Mutating a helical minibinder against a bacterial transcriptional regulator

The starting design is a 91-residue minibinder with three helices. It lays the first and third against its target, a transcriptional regulator from Gammaproteobacteria (possibly one domain of it), while the second stays clear.

Target sequence: MKARIGILSEELVRKHMIRVVEGKAKHEECSPQFWFASLTALSKLLTNENVELLNTIAREKPSSLDELAEMSGRSIEEVTHTLEALSSKGFVCIDKKGSKPRPIALFTTFEILGNSLLL

Starting binder sequence: NYEEDLEEFFDFKQIVFNAIVRFREGRLKPKNLKRYRKEAKEVLKRIKERKKEIAEELDEEDAAEYYKEMIEQEEDIERLLKKLEKILEEN

Computed backbone of the complex, before any changes:
Amino acid sequence: MKARIGILSEELVRKHMIRVVEGKAKHEECSPQFWFASLTALSKLLTNENVELLNTIAREKPSSLDELAEMSGRSIEEVTHTLEALSSKGFVCIDKKGSKPRPIALFTTFEILGNSLLL
Amino acid sequence: NYEEDLEEFFDFKQIVFNAIVRFREGRLKPKNLKRYRKEAKEVLKRIKERKKEIAEELDEEDAAEYYKEMIEQEEDIERLLKKLEKILEEN
């Protein structure tokens, strides 16, 4: 599934989000779902390593965080930290229905929209 | 610290925004919004606590800036909470 990402200041984003929530503005289907204040802020989250981890999750569908750590050649601490960051932005969710928590990649492809007028 | 709180509050607002959009698209059940109502109340409590701590922990110049930012966060979360409560009341 593809994430639409916009680059726009946090001040303008928060104003837009509140207006949409209150029904005073429309959220178009083609509009960004996620916003970052800069390309630098985006690149700190969507590093090559983190995108590779997302692709591993989507492709291999590990049954636990331990299995993901093994598959990716990373420590459990490193995987947990990365998943917390991705989860806080809504790119990953942790499914806790089974005996062990397992990661689910919500997005593996990204469309970056550089025009702030596409709110 | 205060900068980490501000980032957390922005992220929370984005998550709630996307949840409300998904609800309006028929892709989220009303019961899933009850969680965000509870969390918004908890965030408001934290903002109120941070406003009290700012005068005690920071010098006058920094305190004024962070206090103003906390007021903006509080207003945003109150507006989100009001909308969540209205949606849940109507559904």

On the binder's first helix, Phe10, Gln14 and Phe17 cover a largely nonpolar target patch that includes Val13, Met17, Val20 and Trp35, and Asp11 pairs with target Lys89. On its third helix, Asp76 and Arg79 form salt bridges with target Arg14 and Glu22, while Leu80 rests against target Ile18 and Val21.

All structures here are computed, so read every effect on binding as a prediction, not a measurement. Each variant is compared with the baseline, the best design up to that point.

The thing to know about L81V is that it is predicted to weaken the interaction, so it is dropped. Binder position 81 does not engage the target with either side chain, but nearby Asp76 and Leu80 lose touch with target Ile18. The smaller valine may shift how the third helix sits.

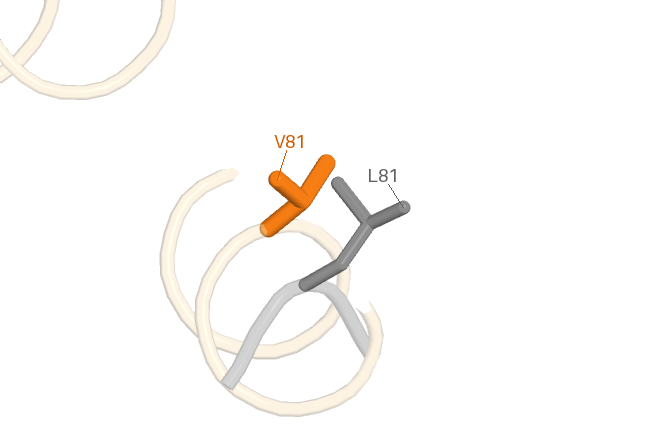
L81V, with no target residue near enough to draw; close-ups show old side chains in gray, new ones in orange and target residues in blue. Each close-up shows one of several predicted models, with close polar atoms joined by dashes; the discussion ignores those that don't recur across predictions.

Given L6R and K34E, the variant is expected to surpass the baseline in binding, and both mutations are carried forward. Binder Leu6 had no lasting contact, whereas the longer, positive arginine forms a salt bridge with target Glu10. Binder Phe10 also picks up target Met17. Position 34, on the second helix, stays out of contact, so Arg6 is the likelier contributor, though it is not tested alone.

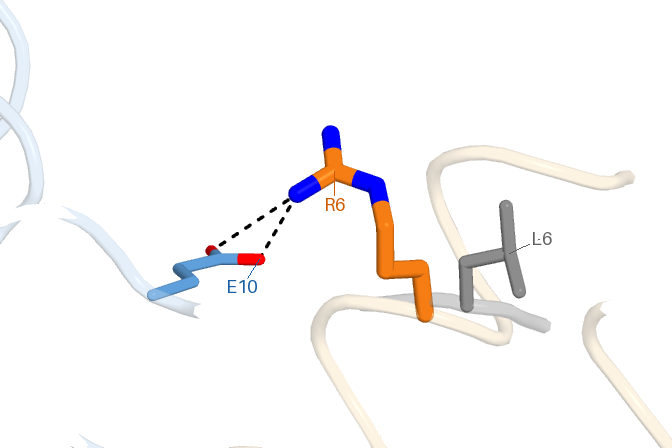
L6R with target Glu10.

One would expect the K45E variant to bind about as tightly as the baseline, which stays in place. This charge reversal falls on the binder's second helix, where neither lysine nor glutamate has a target partner.

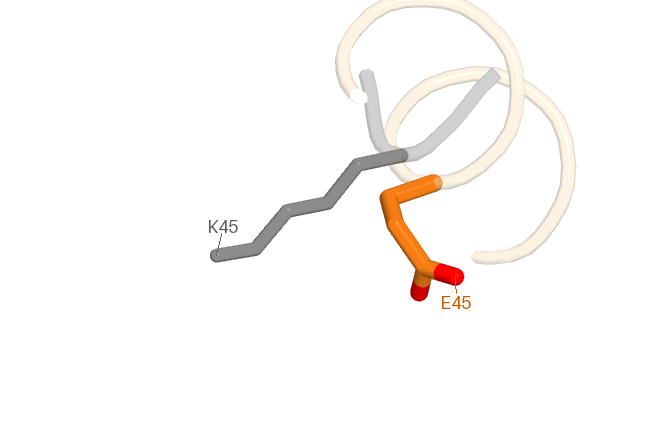
K45E, with no target residue close enough to draw.

Together, D11Y, F17L and K83R are predicted to weaken the interaction greatly, and none is kept. Binder Tyr11 still touches target Lys89 but cannot make aspartate's salt bridge. Leu17 keeps target Met17 and Val20, yet lacks the phenyl ring's reach to His27 and Trp35. Arg83 adds a hydrogen bond to the backbone of target Val21, apparently too little to compensate.

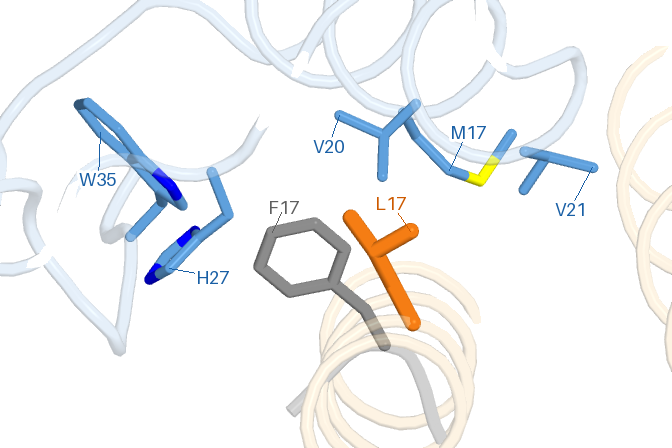
F17L with target Met17, Val20, Val21, His27 and Trp35.

With E72D and D76T, the variant is expected to fall far short of the baseline in binding and is discarded. In the baseline, both of these third-helix acids form salt bridges with target Arg14. The shorter Asp72 and neutral Thr76 still touch that arginine, but neither pairs with its charge, a plausible cause of the decline. Binder Arg6 also loses its bridge to target Glu10.

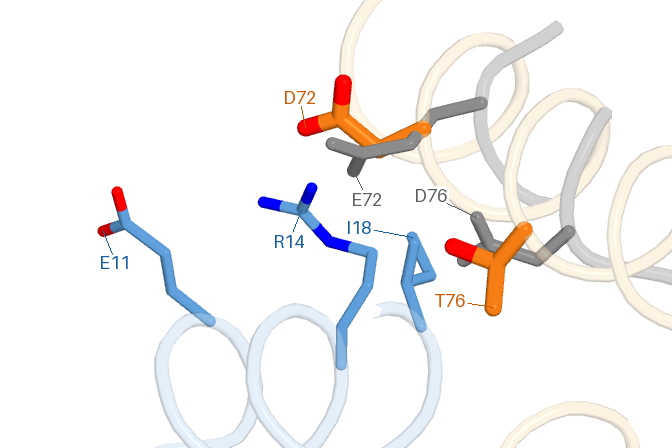
D76T and E72D with target Glu11, Arg14 and Ile18.

One would expect the variant with F10L and D11E to bind far more weakly, so the baseline stands. Binder Phe10 had covered target Glu10, Val13 and Met17, and Asp11 had met Ser88 and Lys89. Leucine offers less surface and glutamate moves the charge outward, but the variant's placement is too uncertain to show which matters.

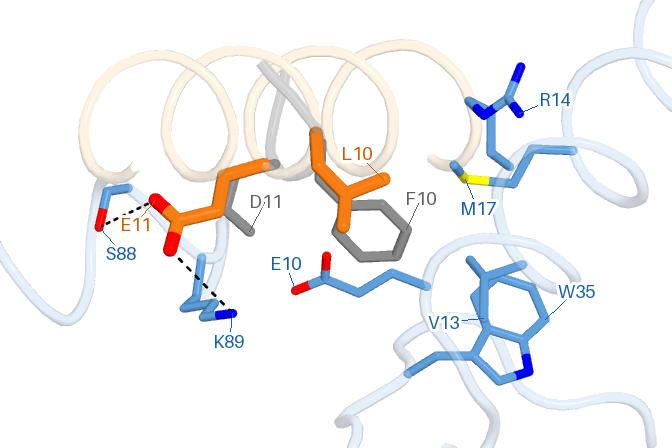
F10L and D11E with target Glu10, Val13, Arg14, Met17, Trp35, Ser88 and Lys89.

The thing to know about E7D, F10S and F17M is that they are predicted to weaken the interaction severely. All are rejected. Binder Glu7 only grazed target Lys89, but the phenylalanines covered the nonpolar patch. A small polar serine and a flexible methionine probably replace those rings poorly, although no reliable bound structure emerges to check this.

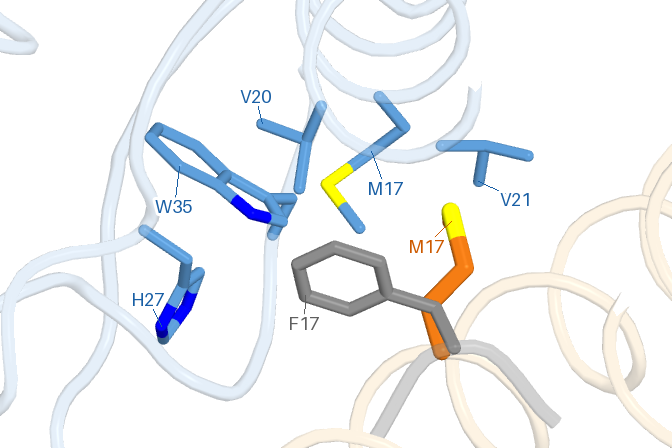
F17M with target Met17, Val20, Val21, His27 and Trp35.

Given F10L, Q14R and F17N, the variant is expected to trail the baseline in binding by a wide margin and is set aside. It removes both binder rings, along with the glutamine that lay against target Met17 and Phe34 and hydrogen-bonded to the Trp35 backbone. Charged and polar replacements seem ill suited to this greasy surface, but the new contacts cannot be modeled with confidence.

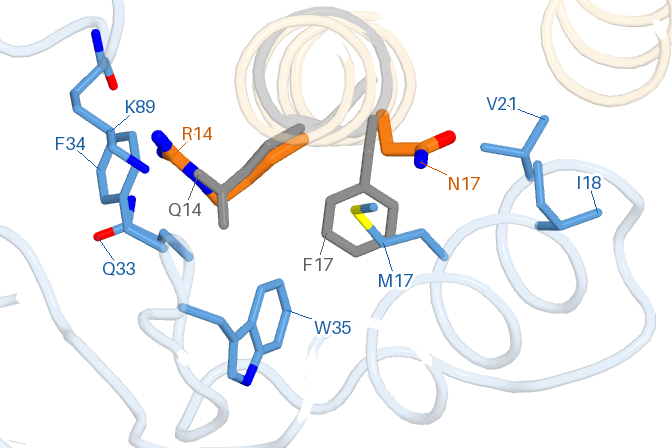
F17N and Q14R, laid onto the earlier design's pose, with target Met17, Ile18, Val21, Gln33, Phe34, Trp35 and Lys89.

One would expect the D11N variant to bind more tightly, and it becomes the baseline. Binder Asn11 stays against target Ser88 and Lys89, exchanging aspartate's salt bridge for a hydrogen bond to Lys89. Binder Gln14 also gains a hydrogen bond to that lysine's backbone. A neutral amide of the same size may fit this arrangement better and cost less to strip of water. A salt bridge is not automatically the best choice.

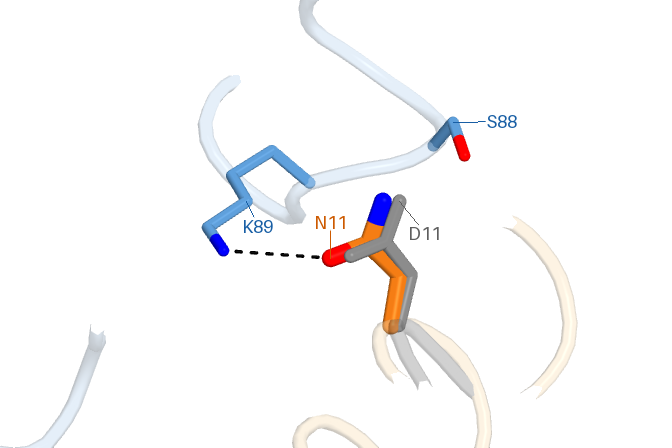
D11N with target Ser88 and Lys89.

The combination of R6K, F17L and D76Y is predicted to weaken the interaction sharply and is not retained. Lysine keeps the positive charge that faced target Glu10, but leucine removes the ring beside target Trp35, and tyrosine replaces an acid paired with target Arg14. The latter changes look more disruptive, though the model gives no dependable picture of the complex.

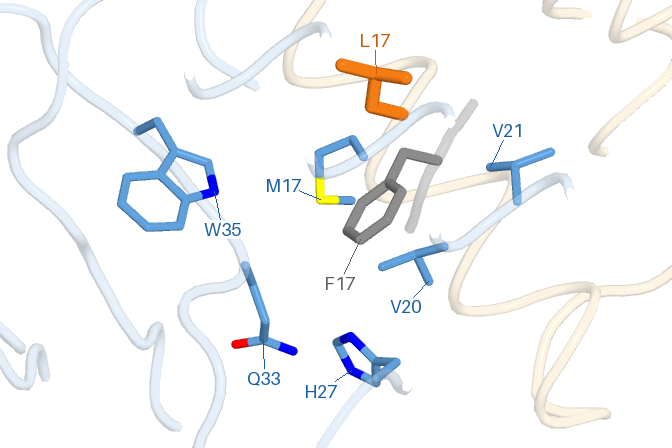
F17L with target Met17, Val20, Val21, His27, Gln33 and Trp35.

With E25R, R27K and K38M, the variant is expected to outdo the baseline in binding, and all three are carried forward. Binder Glu25 had no stable partner. Arg25 reaches an acidic target loop, hydrogen-bonding to the backbone of His27 and Glu28 and lying against Glu29. Binder positions 27 and 38 remain out of contact, which suggests, without proving, that Arg25 is responsible. Meanwhile, binder Arg6 touches target Glu10 without its salt bridge, and binder Val21 leaves target His27.

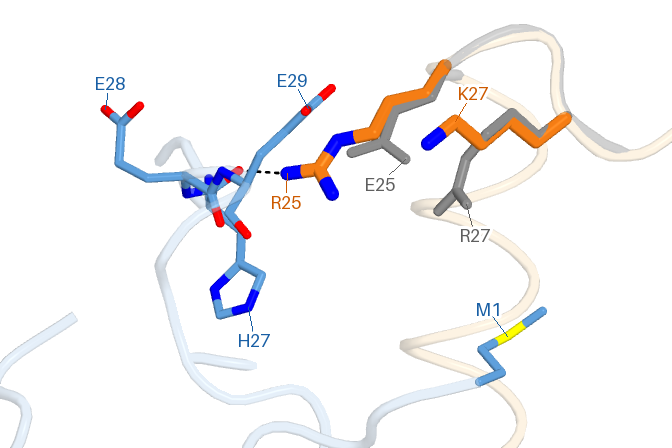
E25R and R27K with target Met1, His27, Glu28 and Glu29.

One would expect the variant with I15V, I77L and K83L to bind more weakly, so it is dropped. Binder Ile15 rested on target Lys89 and Gly90, which the shorter valine only brushes. Leu83 keeps lysine's contact with target Val21, and position 77 has no partner either way. Binder Phe10 and Gln14 both lose target Met17, but this variant cannot show which mutation is behind that.

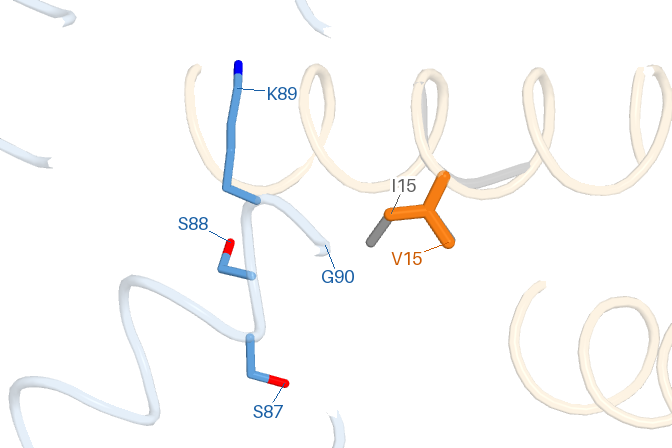
I15V with target Ser87, Ser88, Lys89 and Gly90.

The thing to know about E39V and K45E is that the pair is predicted to weaken the interaction, and neither is kept. Both sit on the binder's second helix, out of contact. Since K45E alone made little difference earlier, suspicion falls on Val39, a residue less comfortable in helices. Binder Phe10 loses target Met17 and Asp76 loses target Ile18, but no direct contact explains why.

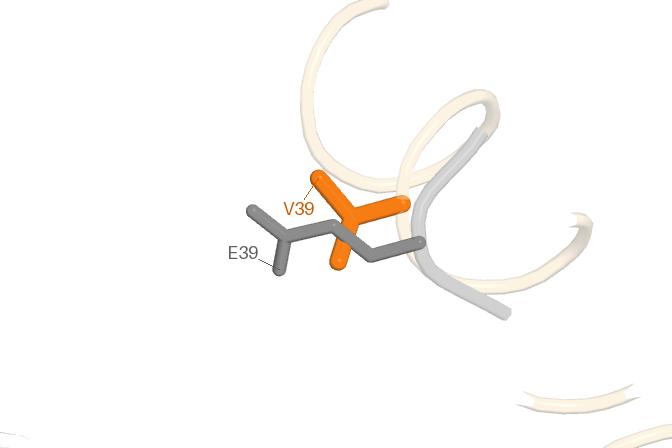
E39V, with no target residue close enough to draw.

Given I15F and R25E, the variant is expected to fall short of the baseline in binding and is discarded. Binder Phe15 touches target Lys89 and Gly90, as isoleucine did. Restoring Glu25, however, gives up the hydrogen bonds to the target loop and puts a negative charge near target Glu29. This fits a useful role for Arg25, though the bulkier Phe15 could also contribute.

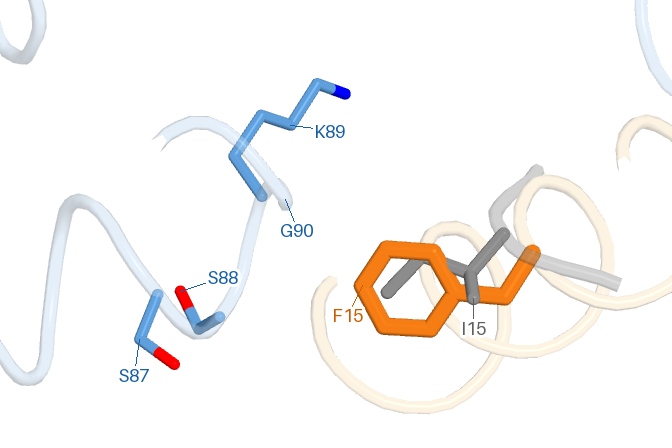
I15F with target Ser87, Ser88, Lys89 and Gly90.

One would expect the variant with I15V and Y36R to bind about as tightly as the baseline, which is retained. Binder Val15 again only skims target Ser88, Lys89 and Gly90, while Asn11 gains a hydrogen bond to Ser88. Position 36, on the second helix, makes no contact. Valine appears tolerable here, hinting that the earlier decline with I15V involved I77L or K83L.

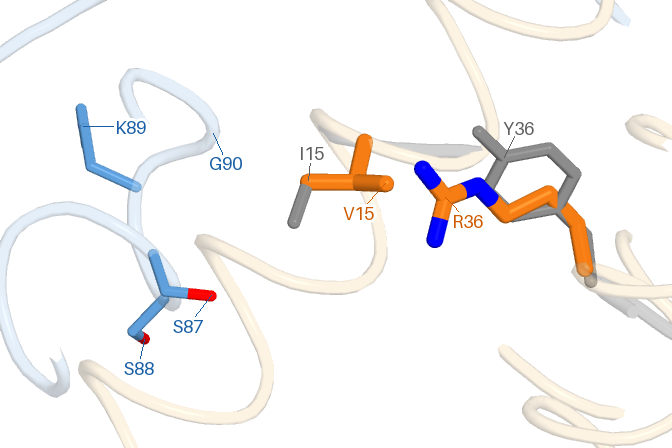
I15V and Y36R with target Ser87, Ser88, Lys89 and Gly90.

On its own, Y36R is predicted to leave the interaction essentially unchanged and is not adopted. Neither side chain engages the target. Binder Arg6 regains its bridge to target Glu10, while Arg25 loses its bond to target Glu28. The result also makes it unlikely that Y36R was hiding a cost of I15V.

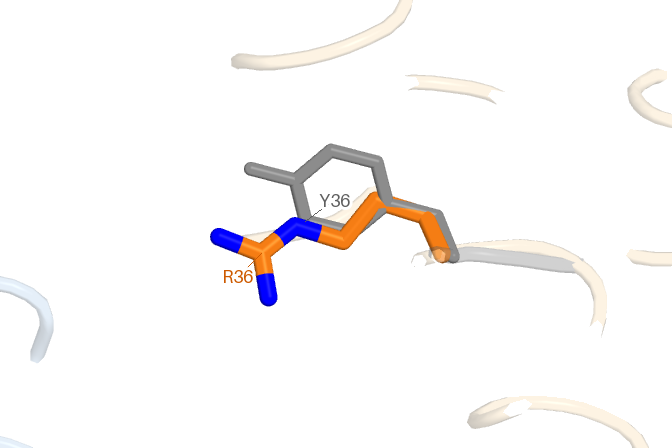
Y36R, with no target residue close enough to draw.

With R6Q, R25E and D76H, the variant is expected to fall far below the baseline in binding and is rejected. Binder Gln6 no longer holds target Glu10, and Glu25 lets go of the target loop. His76 remains against target Arg14 and Ile18 but lacks the salt bridge, and binder Glu72 also loosens from Arg14. Each mutation removes an interaction, so their shares cannot be separated.

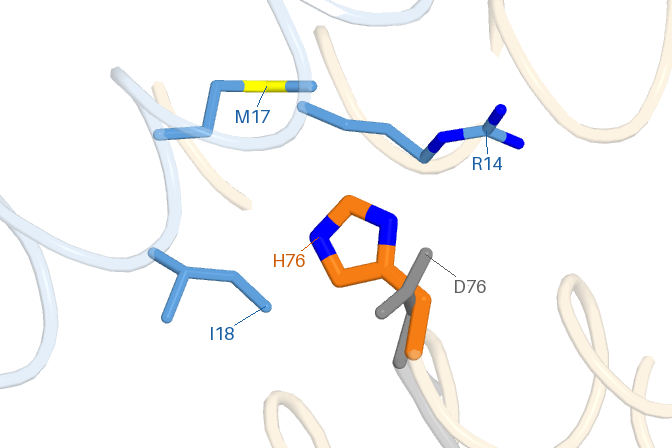
D76H with target Arg14, Met17 and Ile18.

One would expect the variant with L81V, E85K and I87L to bind about as tightly as the baseline, so nothing is carried forward. None of these third-helix binder positions engages the target, before or after. L81V alone lowered predicted binding in the starting design. Its companions or the changed baseline may offset that here, but the contacts do not show how.

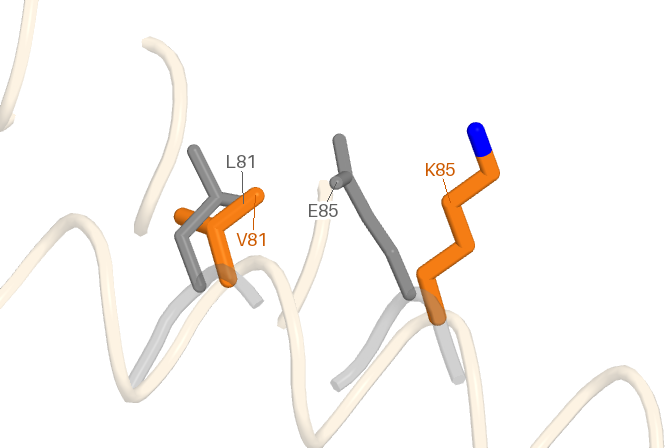
L81V and E85K, with no target residue close enough to draw.

The thing to know about E72D and K83V is that together they are predicted to leave the interaction about the same, and the baseline stays. Binder Asp72 loses the salt bridge to target Arg14, but also the unfavorable closeness to target Glu11. Val83 keeps target Val21 and adds Glu22. Unless Val83 masks a loss, this points to D76T as the likelier cause of the earlier steep decline with E72D.

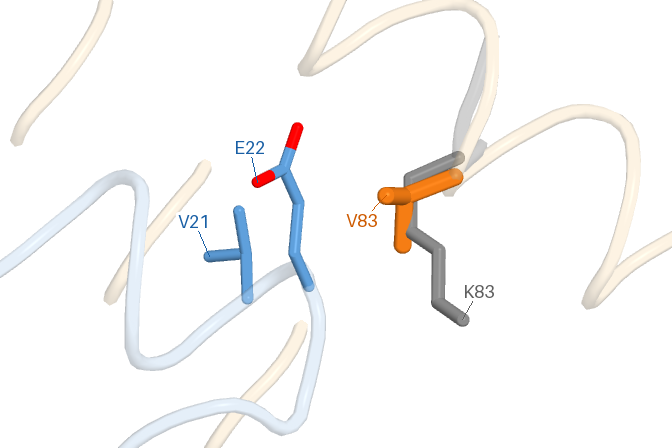
K83V with target Val21 and Glu22.

The best design overall carries L6R, D11N, E25R, R27K, K34E and K38M. It is predicted to bind far better than the starting design, and its interface is modeled with confidence.

Final binder sequence: NYEEDREEFFNFKQIVFNAIVRFRRGKLKPKNLERYRMEAKEVLKRIKERKKEIAEELDEEDAAEYYKEMIEQEEDIERLLKKLEKILEEN

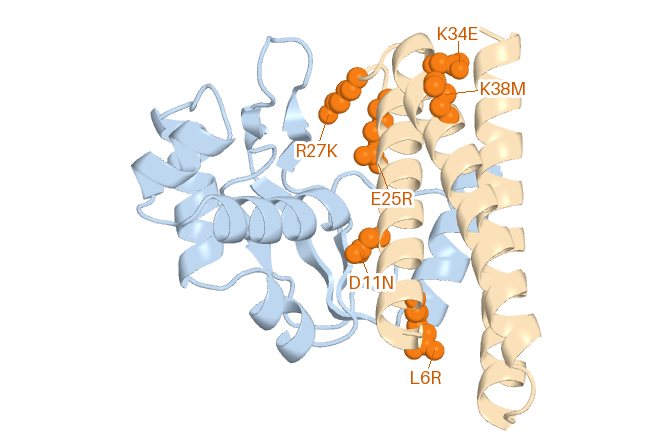
The final complex, with the target in pale blue, the binder in pale orange and side chains that differ from the start as orange spheres.

For this target, the predictions favor a binder with phenylalanines at positions 10 and 17 covering target Val13, Met17, Val20 and Trp35, and Gln14 between them bonding to the target backbone. They also favor aspartate at binder position 76, facing target Arg14. Every variant replacing one of these residues has far weaker predicted binding, although each carries other mutations too. Binder Asn18, Ile20, Arg24, Arg79 and Leu80 add further contacts but were never varied.

Around that center, the predictions favor a small neutral amide at binder position 11 beside target Lys89, the only gain traced to a single mutation. With less certainty, they favor arginines at binder positions 6 and 25, toward target Glu10 and the loop from His27 to Glu29. Binder positions 15, 72 and 83 appear more forgiving, and positions 36 and 45 accept a change in charge.

The predictions argue against shrinking the aromatic rings, removing the acid at binder position 76, or placing an acid at position 25 near target Glu29. They also call for care with valine at binder positions 39 and 81, since a residue can affect modeled binding without touching the target.